An isoleucine near the end of a helix sits in the middle of this binding site, with a leucine and an alanine beside it and a short loop leading on to a strand. The target was an ASCH domain-containing protein from Chloroflexota, possibly one domain of a larger protein, and the binder was a 113-residue nanobody. Every structure and binding effect described here was predicted, and nothing was measured.

The target sequence: MNDPVAYLDAIKLRLIASPIIAEYRIVKERATRTDGYLRVRATLVNGDSLELVEAFERGRSEIVVLDYRHQWMDAVQSRLRRRWDGAPHHPELSGFPHHVHAENEEHVIAGHPMSILAILDELERLT

The starting nanobody: DVQLVESGGGLVQPGGSLRLSCAASESIFKGKVMAWYRQGPGEQRELVAVINPYGNTYYADSVKGRFTISRDNAKNMVYLLMSNLRPEDTAVYYCNRYNSTPWGQGTQVTVSS

Modelled complex:
Amino acid sequence: MNDPVAYLDAIKLRLIASPIIAEYRIVKERATRTDGYLRVRATLVNGDSLELVEAFERGRSEIVVLDYRHQWMDAVQSRLRRRWDGAPHHPELSGFPHHVHAENEEHVIAGHPMSILAILDELERLT
Amino acid sequence: DVQLVESGGGLVQPGGSLRLSCAASESIFKGKVMAWYRQGPGEQRELVAVINPYGNTYYADSVKGRFTISRDNAKNMVYLLMSNLRPEDTAVYYCNRYNSTPWGQGTQVTVSS
């Protein structure tokens, strides 16, 4: 599947179907034949908060993730549990555009592009 | 043990309304993501609407703005309110847990002038 409109719908359906999402609100969404964007704020069933941001485009046979920023906070939003970030918005970071920020750690580890779909799969394993 | 019973289908004119009901056993319904599907003549079954236990909903583009899914968690019931019906909405409508089997008998909706 490489249709940005259908991809956006698949993300929305995944959010609804997730056993760990108690509520969510779409902050911003856009999809055309060539590209799309989604920003979601969610409350997890355990009370934690999650913000999901992904920009994407039509590839030859699949969707290509252009940029992302996903952030998982505790229930009172005082402590970062994890953040996933892709470097087009961090020109000062050389070498590794894809990063994961671990809880209470300043260490940035190498990552790979993380779609909202992949984040939901990972969070369902962790919780 | 009765697992799923769809009801409320019938014959209606274009522009009309119908309300479908789905009675499910507690084991199927409680805490689960529920959905309505439909299968038109000679077509594959397709997703129509989804509702999770918290009331979040999803609709197929073909029905968005015309159909409303709802649930009553105390009664283990799922509903589909269909408004402004069109001939292309003619199908057998099925209720189930999202992405699950087996299927009930469904309820026939026929939209014809």
């Amino acid at each position: 599947m490489n249709d940005p409109v259908a991809y956006l719908d698949a993300i929305k359906l995944r959010l609804i179907a997730s056993p760990i999402i108690a509520e969510y609100r779409i902050v911003k969404e856009r999809a055309t034949r060539t590209d799309g964007y989604l920003r979601v704020r969610a409350t997890l069933v355990n009370g934690d908060s999650l913000e999901l941001v992904e920009a994407f485009e039509r590839g030859r046979s699949e969707i290509v993730v252009l940029d992302y920023r996903h952030q998982w906070m505790d229930a009172v939003q005082s402590r970062l549990r994890r953040r996933w970030d892709g470097a087009p918005h961090h020109p000062e970071l050389s070498g590794f555009p894809h990063h994961v920020h671990a809880e209470n750690e300043e260490h940035v580890i190498a990552g790979h592009p993380m779609s909202i779909l992949a984040i939901l799969d990972e969070l369902e394993r962790l919780t | 043990d009765v697992q799923l019973v769809e009801s409320g289908g019938g014959l209606v004119q274009p522009g009309g309304s119908l309300r479908l009901s789905c009675a499910a056993s507690e084991s199927i319904f409680k805490g689960k993501v529920m959905a309505w599907y439909r299968q038109g003549p000679g077509e594959q079954r397709e997703l129509v609407a989804v509702i999770n236990p918290y009331g979040n909903t999803y609709y197929a583009d073909s029905v968005k703005g015309r159909f409303t899914i709802s649930r009553d968690n105390a009664k283990n019931m799922v509903y589909l309110l269909m408004s402004n019906l069109r001939p292309e909405d003619t199908a057998v409508y099925y209720c189930n847990r999202y992405n699950s089997t087996p299927w009930g008998q469904g309820t026939q909706v026929t939209v014809s002038s």

Numbering runs sequentially along each chain, without an antibody scheme. That central isoleucine, the target's Ile16, initially accepted a backbone hydrogen bond from the nanobody's Asn52. The nanobody's Leu47, Val50 and Tyr58 lay against target Leu13, while its Val33 and Tyr98 met target Ala17. A script chose the replacements, all in the nanobody, and applied each set to the working design, the best one so far.

Round 1 changed asparagine 56 to methionine and tyrosine 58 to phenylalanine, both in CDR2, and the model reckoned the variant a stronger binder. Asn56 had hydrogen-bonded to the backbone of target Ala22 and touched Tyr24; Met56 gave up the bond and lay along Glu23 and Tyr24. Phe58 kept the tyrosine's contacts with target Asp9 and Leu13 and added Lys12 and Ile16. Broader nonpolar contact may explain the gain, though neither replacement was tested alone. Both were carried forward.

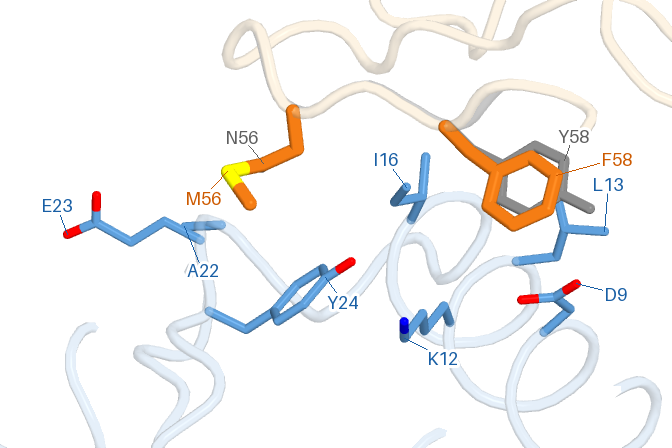
Tyrosine 58 to phenylalanine and asparagine 56 to methionine near target Leu13, Ile16 and Tyr24, with old side chains gray, new ones orange and target residues blue. Dashes in these pictures mark polar contacts in a single prediction; only those that persist from model to model count as bonds in the text.

Round 2 combined tyrosine 54 to tryptophan, threonine 57 to glycine and tyrosine 98 to valine, and the predicted interface became much weaker. Tyr54 had rested on target Ala22 and Val45, Thr57 had grazed Ile16, and Tyr98, in CDR3, had covered Leu13 and Ala17. Valine may have been too short for that last job, but the model could not place the variant reliably.

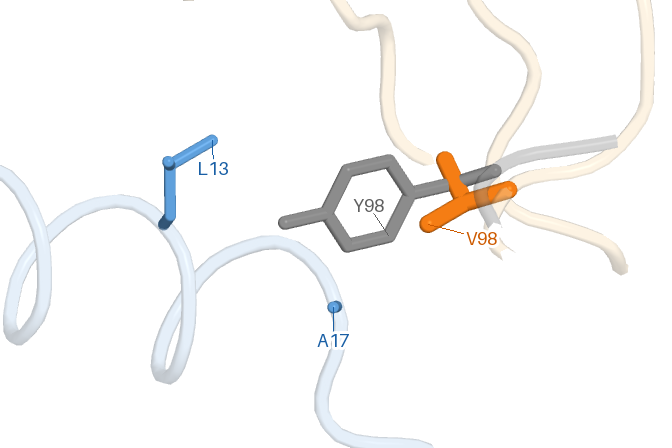
Tyrosine 98 to valine beside target Leu13 and Ala17, with the variant overlaid on the earlier pose.

Round 3 paired tyrosine 54 to tryptophan with phenylalanine 58 to valine, a variant expected to bind far more weakly than the working design. Its position on the target was uncertain. Tryptophan added bulk near target Ala22, while valine removed a ring spanning Asp9, Lys12, Leu13 and Ile16, and either could have been responsible.

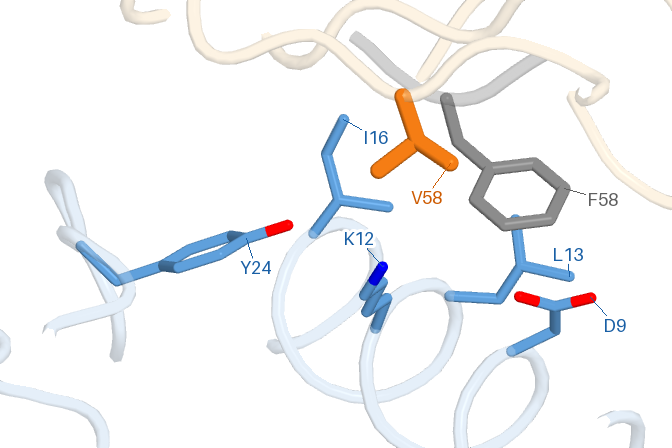
Phenylalanine 58 to valine among target Asp9, Lys12, Leu13, Ile16 and Tyr24.

Round 4 tried valine 33 to tryptophan, tyrosine 54 to phenylalanine and tyrosine 98 to serine, and the predicted advantage went heavily to the working design. No dependable pose emerged. Val33, in CDR1, had only brushed target Ile16 and Ala17, yet that did not guarantee room for tryptophan. Serine also took away the ring over Leu13 and Ala17, a bigger change than losing the hydroxyl at position 54.

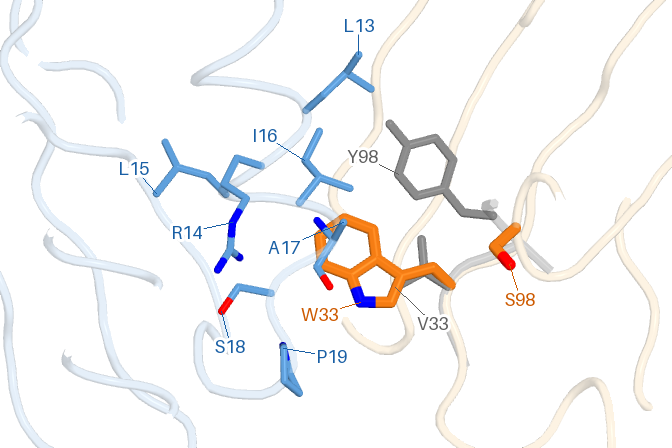
Valine 33 to tryptophan and tyrosine 98 to serine along target Leu13 through Pro19, overlaid on the earlier pose.

Round 5 made three replacements, methionine 56 to glutamate, phenylalanine 58 to tyrosine and threonine 101 to aspartate, and the modelled fit was likely much worse. The variant found no convincing placement. Glutamate put a negative charge where methionine had touched target Glu23, a plausible source of repulsion. Tyrosine merely restored the starting residue, and Thr101 had made no lasting contact.

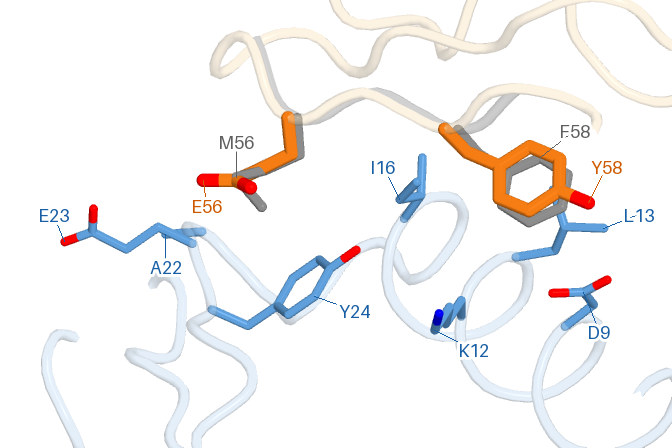
Phenylalanine 58 to tyrosine and methionine 56 to glutamate near target Asp9, Leu13, Glu23 and Tyr24.

In round 6, valine 50 to tyrosine and tyrosine 98 to phenylalanine made predicted binding far weaker. Both original residues had touched target Leu13. Phenylalanine kept a ring at position 98, so crowding by the much larger residue at 50 seemed the likelier problem, although there was no trustworthy pose to confirm it.

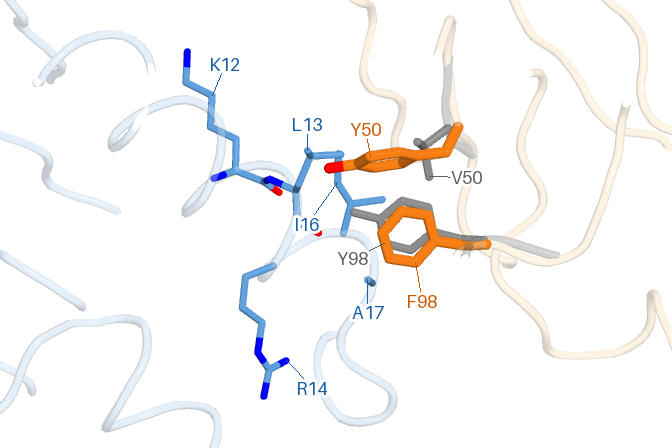
Valine 50 to tyrosine and tyrosine 98 to phenylalanine around target Leu13, Ile16 and Ala17, overlaid on the earlier pose.

Round 7 changed only tyrosine 54 to arginine, and by the model's reckoning this was a stronger binder. Arg54 kept the contact with target Ala22 and lost the one with Val45, so the contacts did not explain the gain. A flexible, positively charged side chain may suit the nearby loop, where backbone carbonyls can accept hydrogen bonds. Arg54 joined the working design.

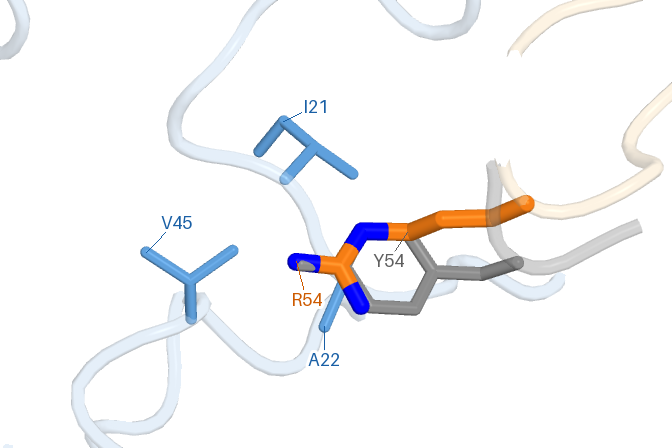
Tyrosine 54 to arginine near target Ile21, Ala22 and Val45.

Round 8 brought asparagine 52 to serine and phenylalanine 58 to proline, and the computed interface weakened sharply, with no clear binding position. Serine may have been too short to keep the asparagine's hydrogen bond to the backbone of target Ile16. Proline removed the ring from Asp9, Lys12 and Leu13 and could also have distorted the nanobody's backbone.

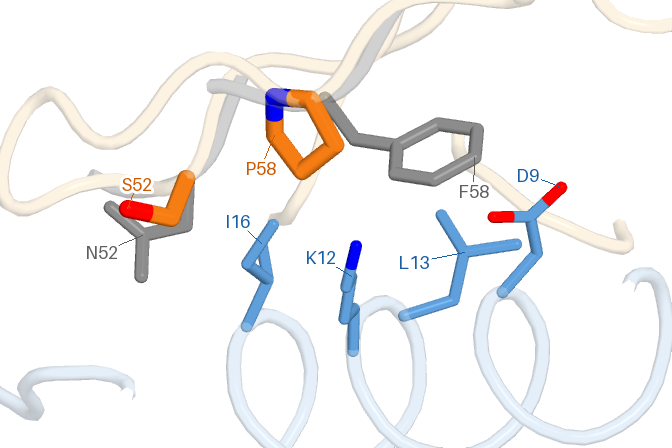
Phenylalanine 58 to proline and asparagine 52 to serine beside target Asp9, Lys12, Leu13 and Ile16, overlaid on the earlier pose.

Round 9 combined threonine 57 to aspartate, phenylalanine 58 to tyrosine and tyrosine 98 to leucine, and much weaker binding was expected. Tyr58 kept the ring's contacts and added a hydrogen bond to target Asp9, while Asp57 skimmed Ile16 as threonine had. Leu98, however, lost Leu13 and scarcely reached Ala17. That lost cover, or the added negative charge, may have outweighed the new bond.

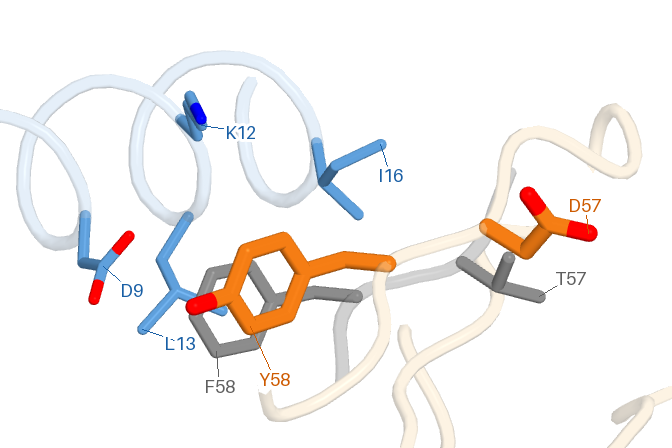
Phenylalanine 58 to tyrosine and threonine 57 to aspartate near target Asp9, Lys12, Leu13 and Ile16.

Round 10 tried threonine 57 to isoleucine, asparagine 99 to glutamate and threonine 101 to glycine, and the predicted advantage went to the variant. Position 57 still only grazed target Ile16, and the two CDR3 positions had no persistent contact before or after. The effect may have been indirect, since Met56 now reached target Ile21. All three were kept. In this working design, Arg54 hydrogen-bonded to the backbone of target Ser18 and Ile21.

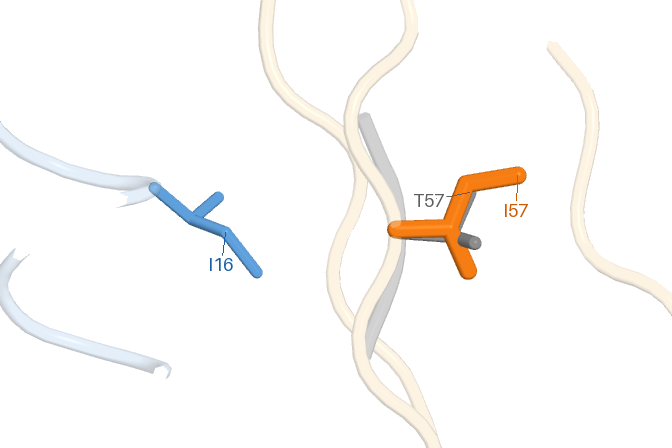
Threonine 57 to isoleucine next to target Ile16.

Round 11 tested methionine 56 to glutamate alone, and the modelled fit was likely far poorer. Met56 had stretched across target Ile16, Ile21, Ala22, Glu23 and Tyr24, whereas Glu56 touched only Tyr24. A new hydrogen bond from Arg54 to the backbone of target Ala22 did not compensate. A carboxylate was probably ill suited to this largely nonpolar patch with an acidic neighbor.

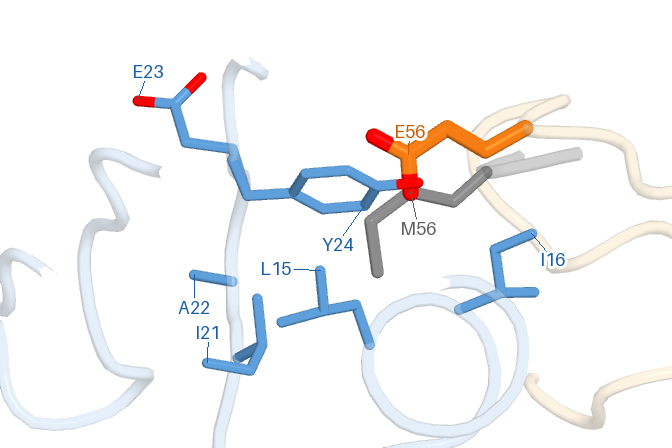
Methionine 56 to glutamate against target Ile16, Ile21, Ala22, Glu23 and Tyr24.

In round 12, arginine 54 to tyrosine and phenylalanine 58 to leucine made computed binding much weaker. Tyr54 regained target Val45 but lacked the arginine's hydrogen bonds to the loop. Leu58 kept target Leu13 and traded Asp9 for Ile16, and the nanobody's Val33 settled against Ala17. The new nonpolar contacts apparently could not make up for the losses.

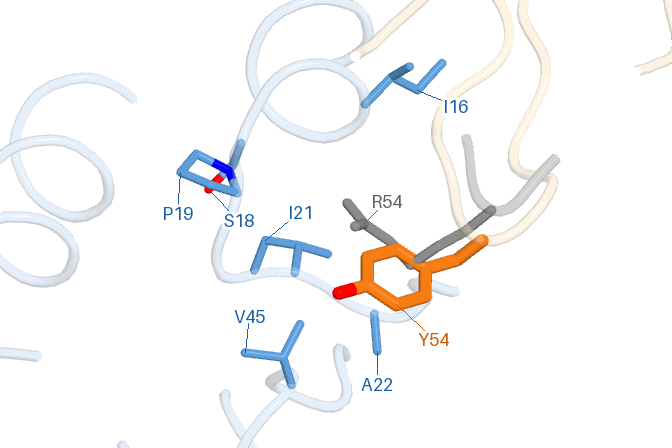
Arginine 54 to tyrosine near target Ser18, Ile21, Ala22 and Val45.

Round 13 paired valine 50 to isoleucine with isoleucine 57 to histidine, and the model judged the variant a far weaker binder. Ile50 added target Ile16 to its contact with Leu13, His57 still brushed Ile16, and Val33 gained Ala17. These contacts offered no explanation for the drop.

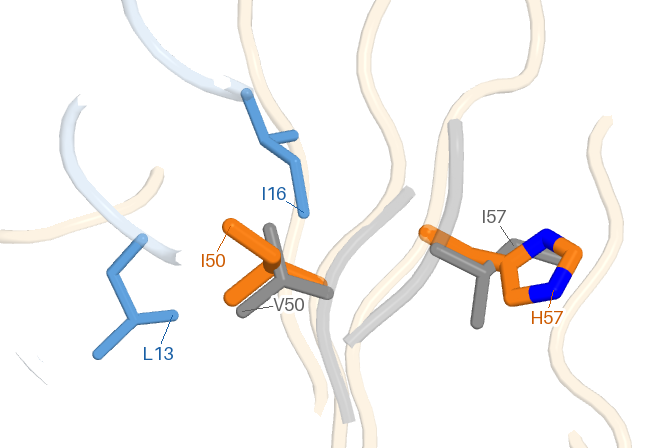
Valine 50 to isoleucine and isoleucine 57 to histidine beside target Leu13 and Ile16.

Round 14 changed arginine 54 to lysine and phenylalanine 58 to valine, and the predicted interface grew much weaker. Lys54 kept the charge but lost both backbone hydrogen bonds and hardly met target Ala22. Val58 exchanged Asp9 for Lys12 and Ile16, and Val50 also reached Ile16, but Met56 slipped off Ile21 and Ala22. Arginine's branched tip, with several hydrogen-bond donors, may matter beyond its charge.

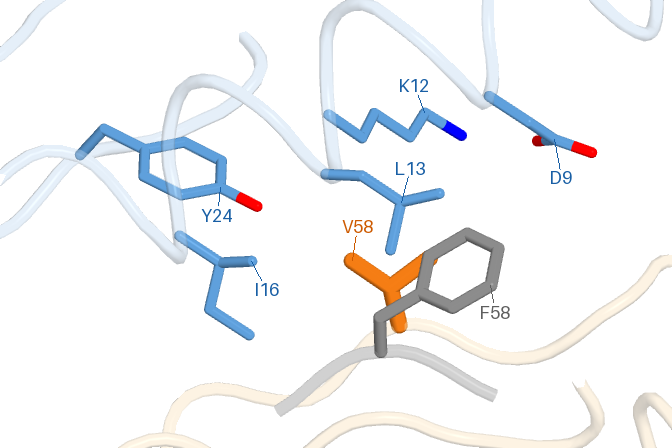
Phenylalanine 58 to valine near target Asp9, Lys12, Leu13, Ile16 and Tyr24.

Round 15 combined asparagine 52 to glycine, arginine 54 to glutamate and phenylalanine 58 to serine, and the variant was expected to bind far more weakly. The model could not dock it with confidence. Together the replacements removed the side chains that had bonded to the backbone of target Ile16, Ser18 and Ile21, along with the ring on Leu13.

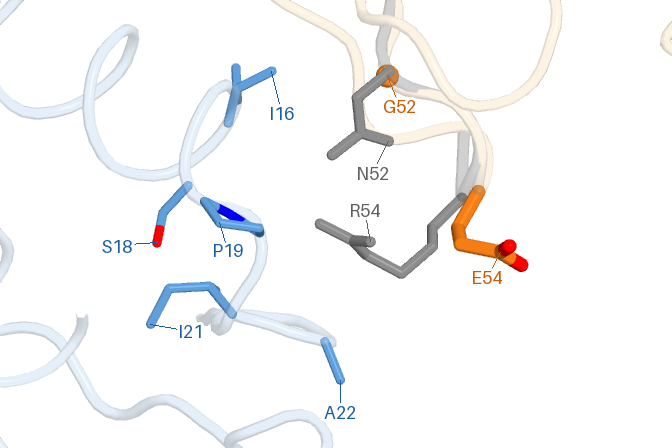
Arginine 54 to glutamate and asparagine 52 to glycine along target Ile16 through Ala22, overlaid on the earlier pose.

Round 16 tried asparagine 52 to phenylalanine and methionine 56 to leucine, and the prediction strongly favored the working design. The nanobody took up a different pose. Phe52 lay on target Asp9, Lys12, Leu13 and Ile16 without the backbone bond, and Leu56 left the strand for Asp9 and Leu13. Losing the asparagine's anchor may have let the binder shift.

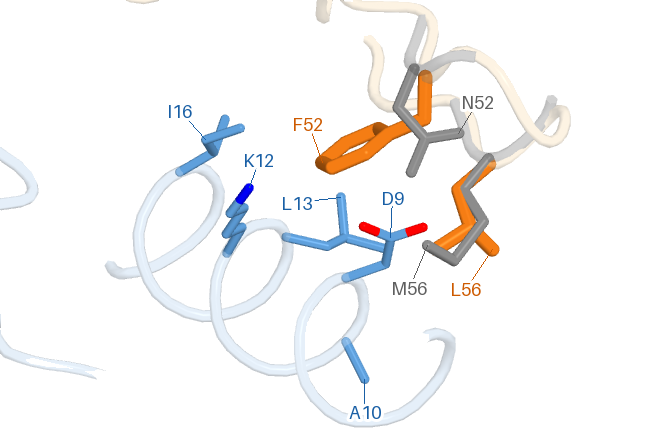
Methionine 56 to leucine and asparagine 52 to phenylalanine near target Asp9, Leu13 and Ile16, with the old binder overlaid on the new pose.

Round 17 paired isoleucine 57 to alanine with phenylalanine 58 to glutamate, and the modelled fit was probably much worse. Ala57 remained at the fringe of target Ile16. Glu58 touched Lys12 and Ile16 and hydrogen-bonded to Tyr24, but abandoned Asp9 and Leu13. Although Val33 and Val50 each gained a contact, Met56 lost target Ile21 and Ala22. The polar bond seemed a poor trade for that nonpolar cover.

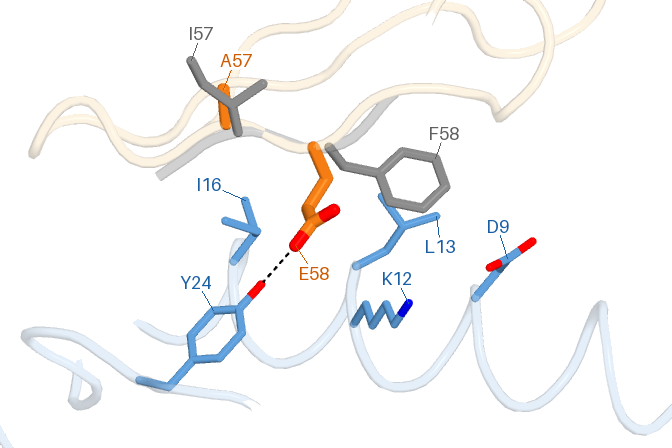
Phenylalanine 58 to glutamate and isoleucine 57 to alanine near target Lys12, Leu13, Ile16 and Tyr24.

In round 18, proline 53 to asparagine, arginine 54 to tyrosine and glycine 101 to threonine made predicted binding weaker. Positions 53 and 101 stayed out of regular contact. Tyr54 again swapped the loop hydrogen bonds for target Val45, and while Phe58 gained Ile16, Met56 lost Ile16, Ile21 and Ala22. Losing proline's stiffness may also have loosened CDR2.

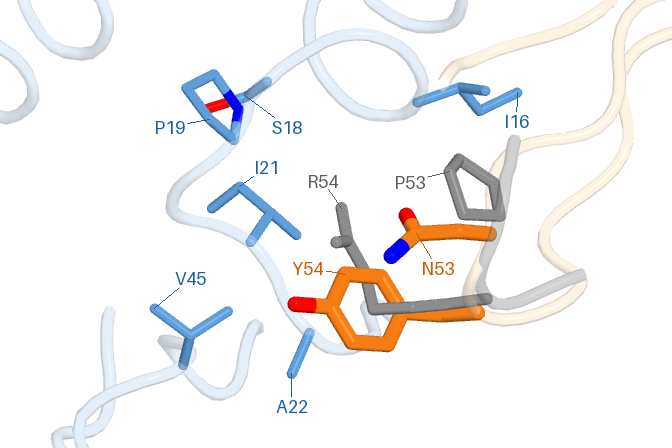
Arginine 54 to tyrosine and proline 53 to asparagine near target Ser18, Ile21, Ala22 and Val45.

The best design overall was the one from round 10, carrying Arg54, Met56, Ile57, Phe58, Glu99 and Gly101. It was predicted to bind far better than the starting nanobody, with a confidently modelled interface.

Its sequence: DVQLVESGGGLVQPGGSLRLSCAASESIFKGKVMAWYRQGPGEQRELVAVINPRGMIFYADSVKGRFTISRDNAKNMVYLLMSNLRPEDTAVYYCNRYESGPWGQGTQVTVSS

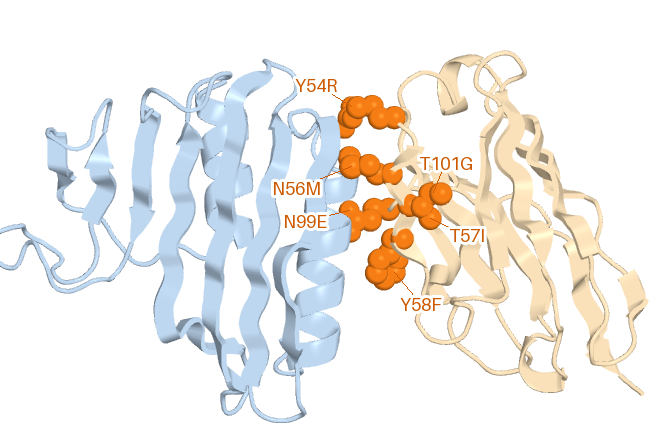
The final complex, with the target pale blue, the nanobody pale orange and side chains that differ from the start as orange spheres.

The predictions favored a binder that covers the target's helix with nonpolar side chains and offers hydrogen bonds to its backbone. On the nanobody, that meant Leu47, a compact Val50, Phe58 and Tyr98 around target Leu13, with Tyr98 also on Ala17. Asn52 bonded to target Ile16, and Arg54 to Ser18 and Ile21. Position 56 suited a long, flexible, uncharged methionine lying across Ile16 and Ile21 through Tyr24.

The clearest things to avoid were glutamate at 56 and a return to tyrosine at 54, the two positions tested singly. Variants that lost Asn52, gave up the ring at 58 or 98, or enlarged 33 or 50 were all predicted to bind much more weakly, though always alongside other replacements. Extra contacts alone did not ensure a better prediction, and the nanobody's Asp61 remained close to the like-charged target Asp9, a possible liability that was never tested.